# Side-chain edits in a minibinder against a UPF0223 protein

The surface this binder covers runs along one helix of a UPF0223 protein from Bacillaceae, taking in the loop before it and part of another helix. It mixes aliphatic and aromatic side chains with several acidic ones. The binder, a helical protein of 88 residues, lays its first two helices against it.

Target sequence: MNFQFPIDLDWSTDEIVKVVECLDLIEKAYHQSVEANAILDKYRAFKTVVPSLGEEKRIGRAFEVDTGYSLYQTIKAARSQPNRKIKMTAH

Starting binder sequence: MLSEEEARRIIREFAESGREIFLKLLGRAKTVREAEEAFKVYDIMFNMAASLAEALGVEESDVMKKANRDYDEAHRMKKEAVRELRRQ

Here is the predicted structure of the unmutated complex.
Amino acid sequence: MNFQFPIDLDWSTDEIVKVVECLDLIEKAYHQSVEANAILDKYRAFKTVVPSLGEEKRIGRAFEVDTGYSLYQTIKAARSQPNRKIKMTAH
Amino acid sequence: MLSEEEARRIIREFAESGREIFLKLLGRAKTVREAEEAFKVYDIMFNMAASLAEALGVEESDVMKKANRDYDEAHRMKKEAVRELRRQ
Repeated sequence: MNFQFPIDLDWSTDEIVKVVECLDLIEKAYHQSVEANAILDKYRAFKTVVPSLGEEKRIGRAFEVDTGYSLYQTIKAARSQPNRKIKMTAH
Repeated sequence: MLSEEEARRIIREFAESGREIFLKLLGRAKTVREAEEAFKVYDIMFNMAASLAEALGVEESDVMKKANRDYDEAHRMKKEAVRELRRQ
């Protein structure tokens, strides 16, 4: 079964940076406390590249299958505590 | 729980995907900023592979040794590309 990192090489380099920086903060949130506002800022940039919810779910699922880190759950947690640090727990 | 073989495969995929993406982005870079951003993408993906290797206790694996060598080579390639772009 082939693994593929969930980016589109048709994106500009700057757009790819926005997507990978968001996924980077998702990963970090599972290892240390991260400012929720920082996560939401990177997510906002991610959404300028991936405005479709369907595509966002595909990217998030691909990332979660390989890492166990949930884009959806991390953004949900960040939104519920926007002025605090959050730390996710993998299950 | 991931088997050691599955863990090595996932680590390899992150590191190799990062290298492949880097090479494509560097090859199309027309500015210093684009070359530096190409390496930034690789750096992020390489660090994800390294974090997974640490979590699984396989930092000294053949897959991580190759990933480290590839990362060092990519850094040198980025520096040369930046130097070339500045001459233009």

All structures and binding changes here are computed predictions, not measurements. Each design is made from, and compared with, the best one so far, called the reference.

## I to T at position 21

Does I to T at position 21 improve the starting binder's affinity?

No, predicted affinity is steady, and the edit is not kept. In the binder's first helix, isoleucine rests against target loop residues I7 and L9. The smaller, more polar threonine reaches only I7, which suggests that the lost contact matters little.

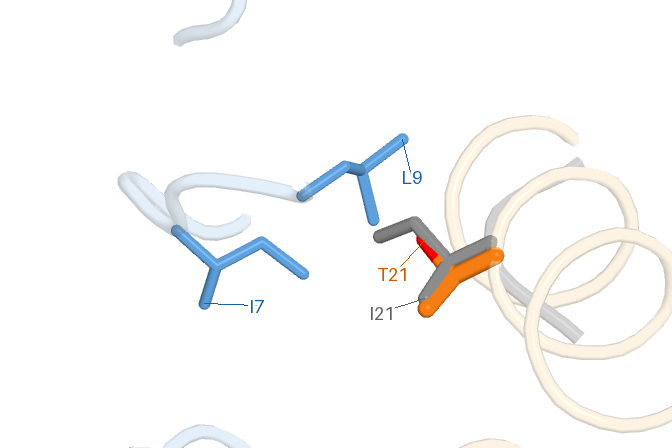
I to T at position 21, with the old side chain gray, the new one orange, and target I7 and L9 blue. Dashes in these pictures mark polar contacts in a single prediction; the discussion ignores those that don't recur across predictions.

## M to R at position 48

How does M to R at position 48 alter recognition of the target?

Predicted recognition worsens sharply, so the reference stands. From the second helix, methionine lies against target F5, L23, D24 and F63. With arginine, the binder has no reliable placement. A charged group is probably hard to bury in this largely hydrophobic patch, even beside an aspartate.

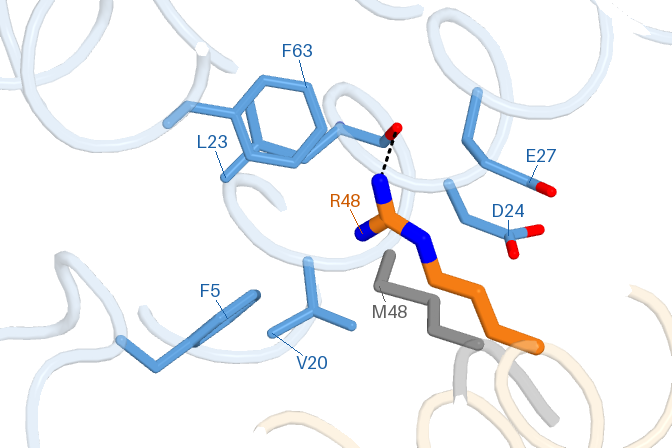
M to R at position 48, with target F5, V20, L23, D24, E27 and F63.

## E to F at position 13

Suppose E to F at position 13 is present. Does that make a poorer binder?

No, it is predicted to make a better one, which becomes the reference. Glutamate in the first helix touches only target F3, whereas phenylalanine meets Q4, F5, D66 and T67. The ring plausibly helps by bridging the target's early loop and its later helix.

Nearby, binder I10 gains target T67, and binder F14 gains target E27 and F63. Binder I21, E37 and M48 lose touch with target L9, V17 and F5, respectively.

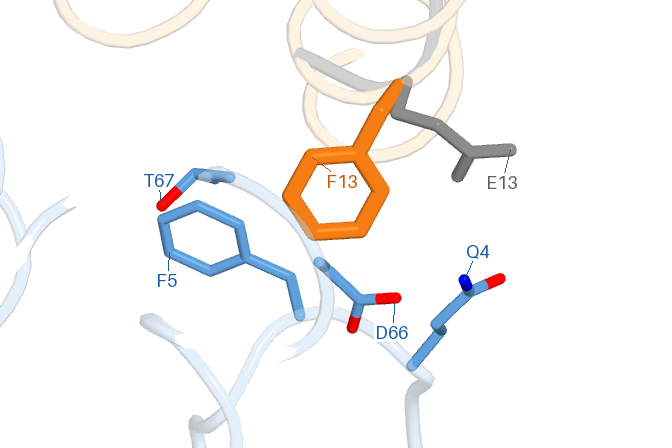
E to F at position 13, the old binder laid onto the new pose, with target Q4, F5, D66 and T67.

## I to G at position 44 and M to I at position 48

Do I to G at position 44 and M to I at position 48 leave affinity intact?

No, predicted affinity drops steeply, and neither edit is kept. Binder I44 covers target V20, E21 and D24, while binder M48 meets D24 and F63. The edited design yields no trustworthy complex. Glycine removes a side chain and tends to loosen helices, and isoleucine has less reach than methionine, so either could contribute.

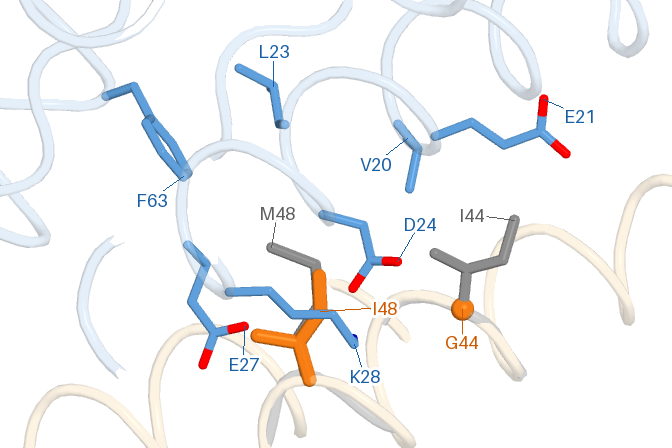
I to G at position 44 and M to I at position 48, laid onto the earlier pose, with target residues including V20, D24 and F63.

## I to V at position 21 and L to Y at position 25

What do I to V at position 21 and L to Y at position 25 do to complex formation?

It is predicted to be strongly disfavoured, and the reference stays. There, binder I21 contacts target F3, F5 and I7, and binder L25 contacts target I16. After the edits, the binder's placement is uncertain. Valine may underfill one site or tyrosine crowd the other, but their effects cannot be separated.

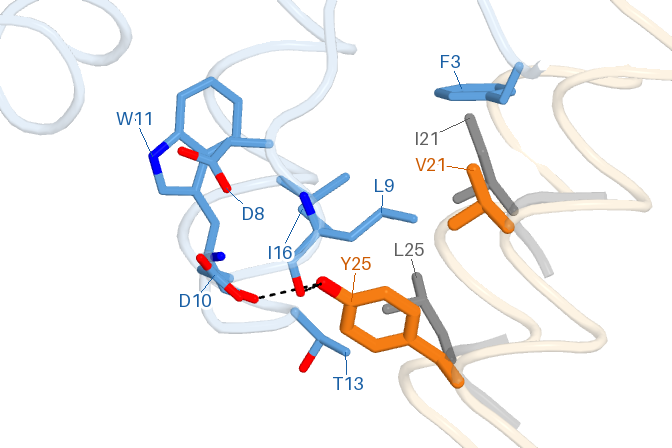
I to V at position 21 and L to Y at position 25, with target residues including F3, L9, W11 and I16.

## T to S at position 31

Can T to S at position 31 improve affinity?

Yes, predicted affinity improves, and this design becomes the reference. The edit removes a methyl group from a binder loop, where neither residue holds a lasting contact with the target. Binder M48 regains target F5, but the contacts do not clearly explain the gain.

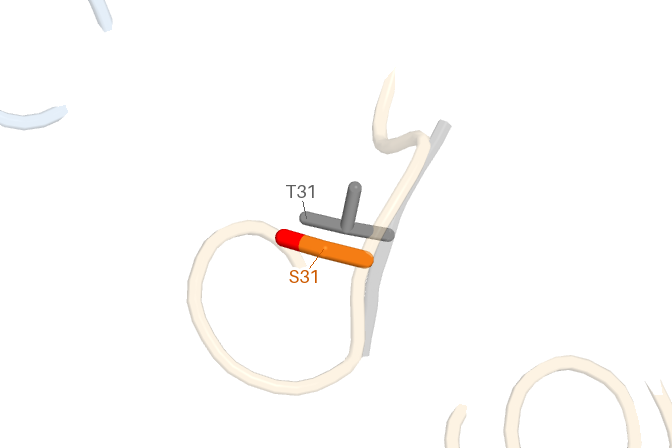
T to S at position 31, with no target residue near enough to draw.

## M to I at position 48

How does M to I at position 48, on its own, alter recognition?

Modelled recognition becomes far worse, so methionine stays. Its flexible chain reaches target F5, D24 and F63, while the isoleucine design finds no dependable fit. Both residues are hydrophobic, so shape probably matters: isoleucine is shorter and branches next to the backbone.

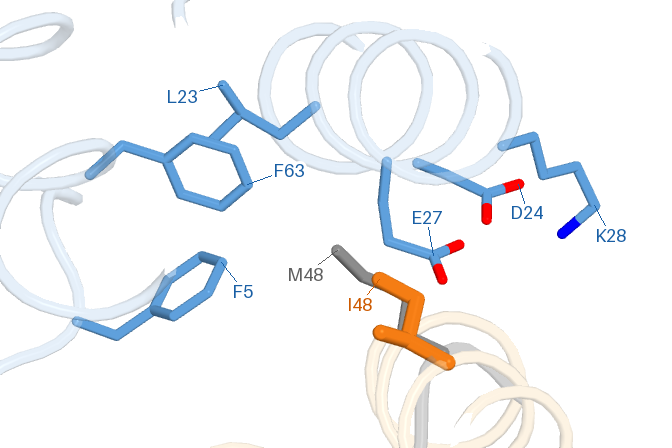
M to I at position 48, with target F5, L23, D24, E27, K28 and F63.

## R to H at position 28 and E to D at position 34

With R to H at position 28 and E to D at position 34, is this a poorer binder?

Yes, a far poorer one in the prediction, and both edits are dropped. Binder R28 hydrogen-bonds to the backbone of target L9 and W11, and binder E34 grazes target T13. Neither shorter replacement keeps a steady contact. The salt bridge from binder K40 to target E21 also goes, as do contacts from binder F14 and V41 to target Y69 and V17, respectively. Losing arginine's hydrogen bonds is a likely cause, though it is not isolated.

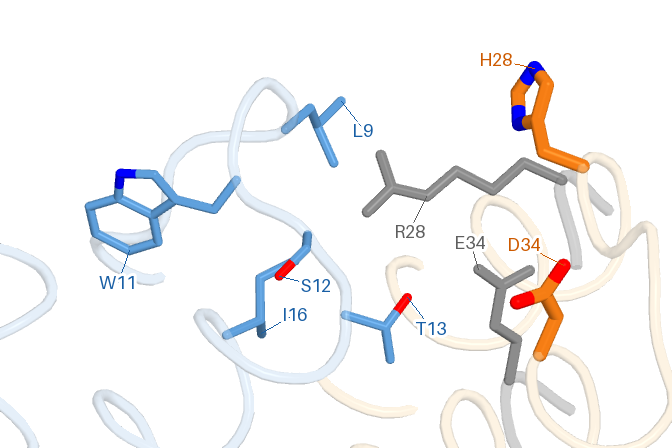
R to H at position 28 and E to D at position 34, with target L9, W11, S12, T13 and I16.

## E to I at position 34

Does E to I at position 34 leave affinity intact?

No, computed affinity falls sharply, and the reference is unchanged. Glutamate, early in the second helix, only brushes target T13, yet with isoleucine no convincing complex emerges. So light a contact does not explain so large a loss.

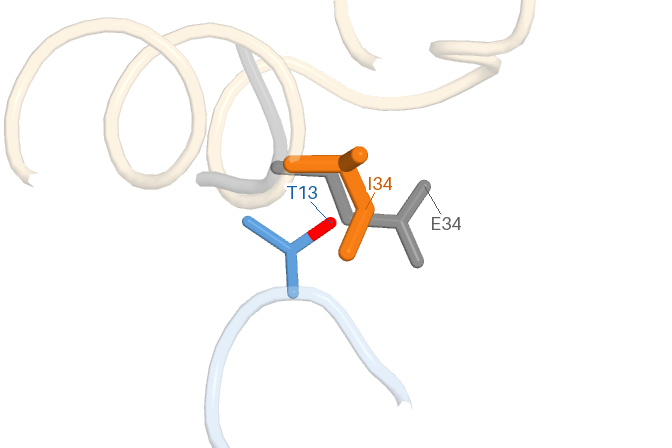
E to I at position 34, laid onto the earlier pose, with target T13.

## R to T at position 28 and S to H at position 51

What happens to complex formation with R to T at position 28 and S to H at position 51?

It is predicted to be much less favourable, and neither edit carries forward. Threonine lacks arginine's hydrogen bonds to the backbone of target L9 and W11. At position 51, serine skims target E27 and K28, while histidine leans on K28. Binder K24 and M48 also lose target F3 and F5, respectively. Suspicion again falls on removing the arginine, but histidine may share the blame.

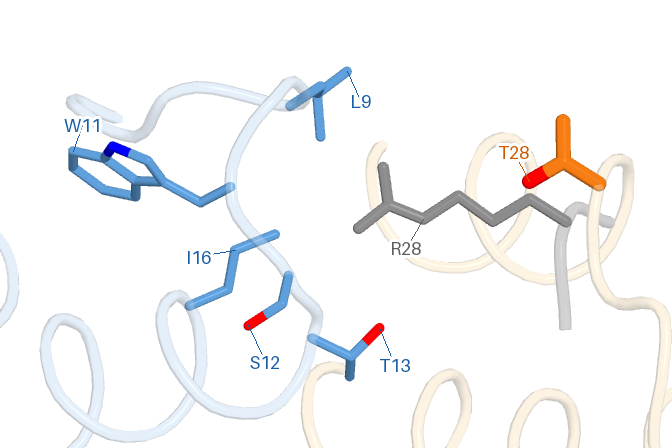
R to T at position 28, with target L9, W11, S12, T13 and I16.

## F to M at position 14

Does F to M at position 14 improve affinity?

No, predicted affinity drops a long way, so phenylalanine remains. Its ring sits among target F5, E27, F63, T67 and Y69. Methionine keeps only F5 and F63, and binder M48 loses target F5. This aromatic cluster seems to suit a broad, rigid ring better than a slim chain.

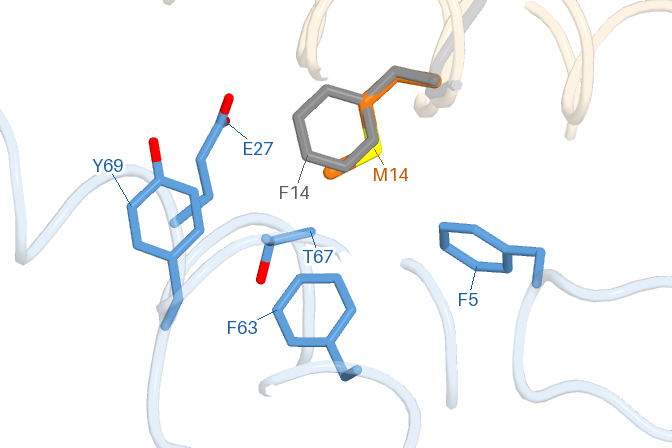
F to M at position 14, with target F5, E27, F63, T67 and Y69.

## L to V at position 52 and L to Y at position 56

How do L to V at position 52 and L to Y at position 56 alter recognition?

Predicted recognition improves, and both edits enter the reference. Late in the second helix, position 52 trades target H31 for E27. Tyrosine at 56 takes up H31, where leucine has no stable partner. Binder S51 gains a hydrogen bond to target E27 and binder R28 one to target T13, while binder M48 loses target F5. The smaller valine may let the helix settle as the ring covers the histidine, but the credit belongs to the pair.

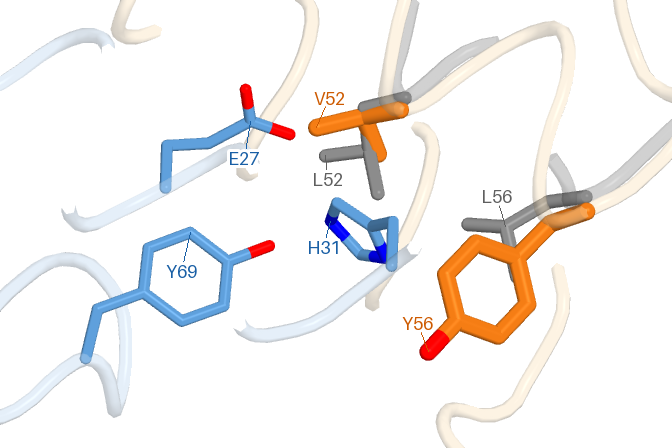
L to V at position 52 and L to Y at position 56, with target E27, H31 and Y69.

## R to E at position 9

Suppose the binder carries R to E at position 9. Does it bind more poorly?

No, it is predicted to bind about as well, and the reference stays. Arginine in the first helix donates a hydrogen bond to the backbone of target D66. Glutamate cannot, and makes no lasting contact, so that bond appears dispensable.

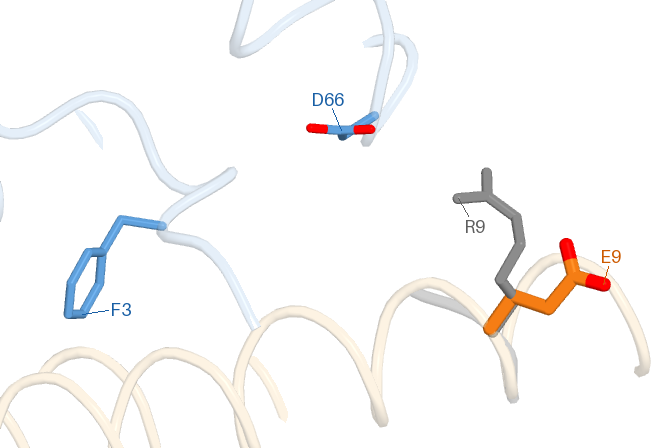
R to E at position 9, with target F3 and D66.

## K to E at position 40

Does K to E at position 40 leave affinity intact?

Yes, predicted affinity holds, though the edit is not adopted. Both side chains lie against target V17, but lysine's salt bridge with target E21 gives way to neighbouring negative charges, and binder I44 loses its contact with that glutamate. Water may screen the charges enough to make the reversal tolerable.

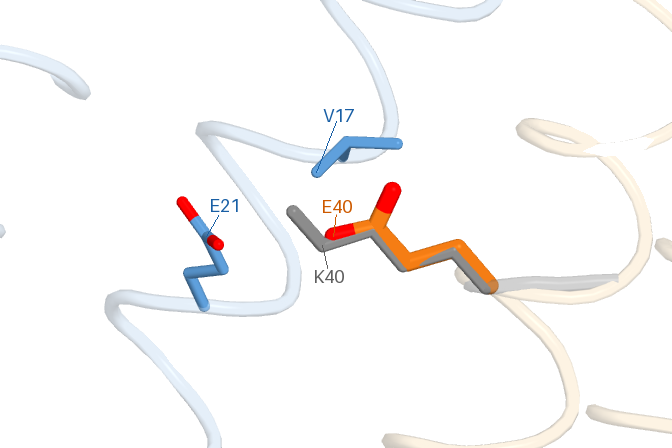
K to E at position 40, with target V17 and E21.

## M to L at position 48

What is the outlook for complex formation with M to L at position 48?

It is predicted to be heavily disfavoured, and methionine is retained. In this reference it nestles against target L23, D24 and F63, whereas the leucine design cannot be placed with confidence. Taken with arginine and isoleucine, this suggests that the site prefers a chain both nonpolar and unbranched.

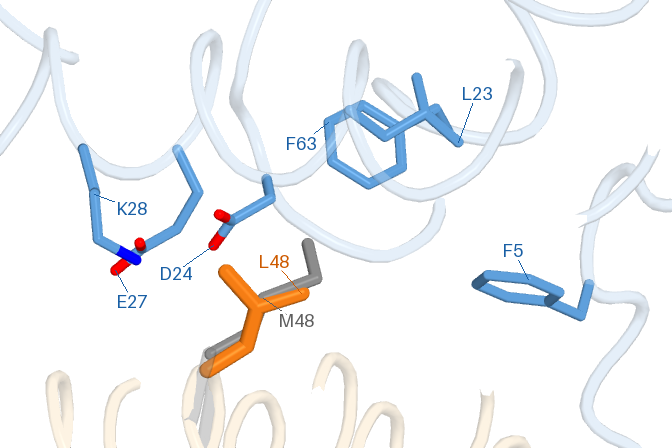
M to L at position 48, with target F5, L23, D24, E27, K28 and F63.

## R to E at position 9 and K to R at position 65

Do R to E at position 9 and K to R at position 65 together improve affinity?

No, computed affinity is steady, and the reference stands. Position 9 again gives up its hydrogen bond to the backbone of target D66. Position 65, in the third helix, keeps its positive charge, and neither residue there steadily engages the target.

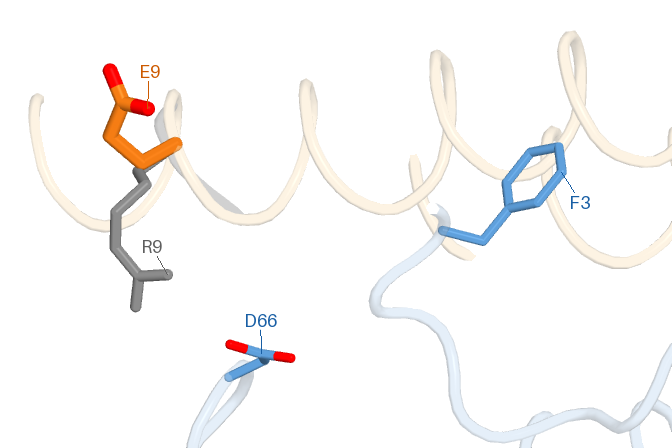
R to E at position 9, with target F3 and D66.

## K to G at position 24

How does K to G at position 24 change recognition?

Predicted recognition worsens, so lysine stays. Its long chain rests on target L9, a contact that glycine loses. Binder R28 loses its hydrogen bond to target T13, and target D14 exchanges contact with binder E37 for a salt bridge with binder R33. Lost packing and a more flexible first helix are both plausible causes.

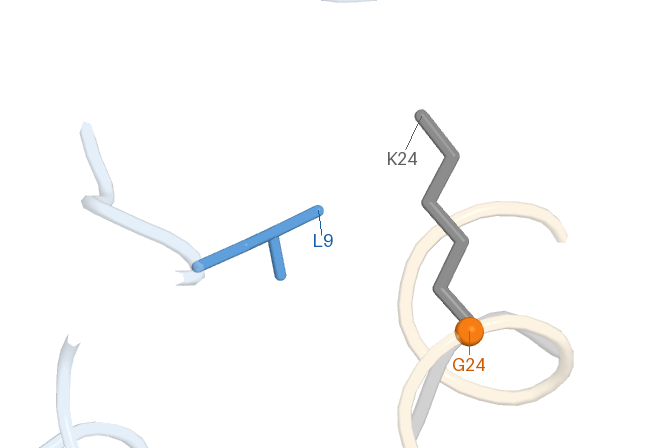
K to G at position 24, with target L9.

## I to V at position 10 and F to S at position 14

Given I to V at position 10 and F to S at position 14, does the binder become poorer?

Yes, it is expected to bind far more poorly, and neither edit is kept. Valine preserves isoleucine's contact with target T67, but serine loses the ring's contacts with target F5, E27, F63, T67 and Y69. Hydrogen bonds from binder R9 to target D66 and binder R28 to target T13 vanish too, and binder E37 leaves target D14. The missing ring is the likelier cause, given the result for methionine at 14.

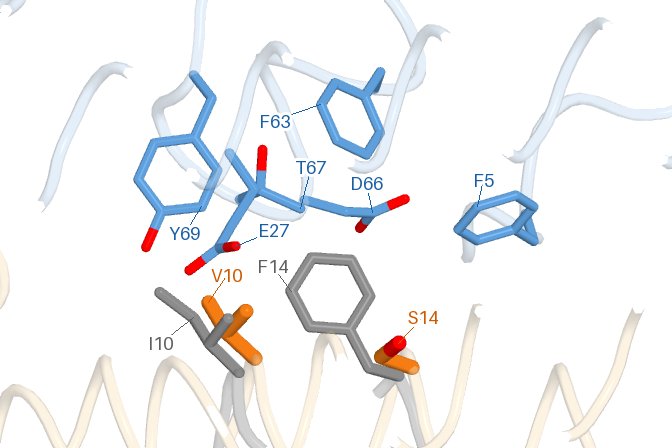
I to V at position 10 and F to S at position 14, with target F5, E27, F63, D66, T67 and Y69.

## E to L at position 34

Does E to L at position 34 leave affinity intact?

Yes, modelled affinity is about the same, and the reference is kept. Leucine, like glutamate, only grazes target T13. Binder R28 loses its hydrogen bond to that threonine, binder E37 leaves target T13 and D14, and binder R33 forms a salt bridge with target D14. Leucine may fare better than isoleucine because it suits helices better, although the two edits are made on different references.

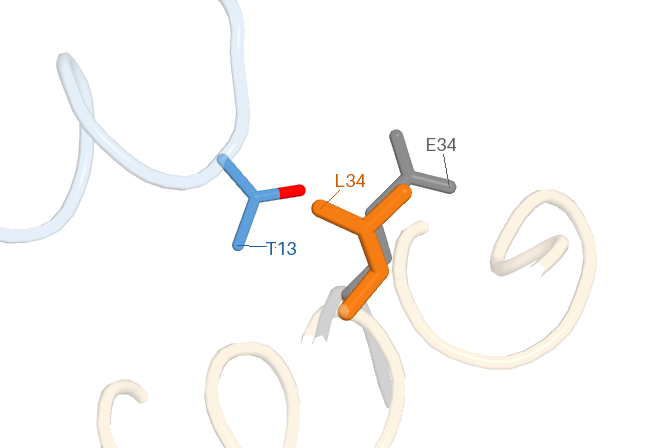
E to L at position 34, with target T13.

## What this target wants from a binder

Which design comes out best?

It combines E to F at position 13, T to S at position 31, L to V at position 52 and L to Y at position 56. Its predicted binding is far better than that of the start, and its interface is modelled with confidence.

Its sequence: MLSEEEARRIIRFFAESGREIFLKLLGRAKSVREAEEAFKVYDIMFNMAASVAEAYGVEESDVMKKANRDYDEAHRMKKEAVRELRRQ

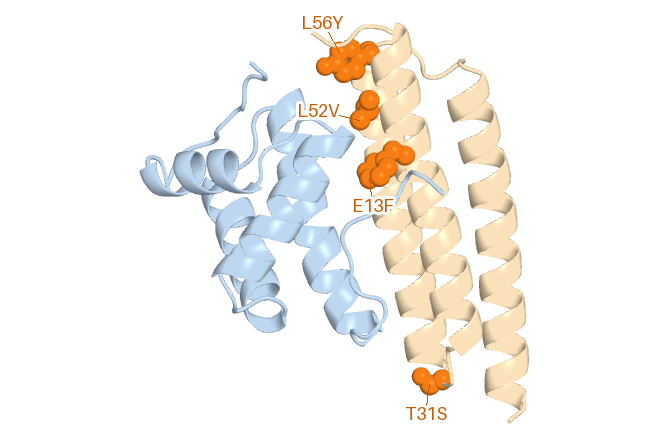
The whole final complex, with the target pale blue, the binder pale orange and the side chains that differ from the start as orange spheres.

Which side chains do the predictions favour?

They favour a closely fitted hydrophobic centre. Phenylalanines at binder positions 13 and 14 together cover the area around target F5, F63 and T67, and methionine at 48 reaches target L23, D24 and F63. Toward target H31, valine at 52 and tyrosine at 56 help as a pair. Along the target's loop, the predictions favour lysine over glycine at 24 and probably arginine at 28, a long hydrogen-bond donor that reaches the backbone. Aliphatic residues at 21, 25 and 44 also look worth keeping, although these positions, like 28, are altered only in pairs in the designs that lose ground. Serine at 31 is preferred for no evident reason.

And what do they argue against?

They tolerate charge reversal at binder positions 9 and 40, threonine at 21 and leucine at 34, but none brings a gain. They count against isoleucine at 34, glycine in the contacting helices, loss of the ring at 14, and charged or branched replacements at 48, where even leucine is predicted to be a poor substitute for methionine.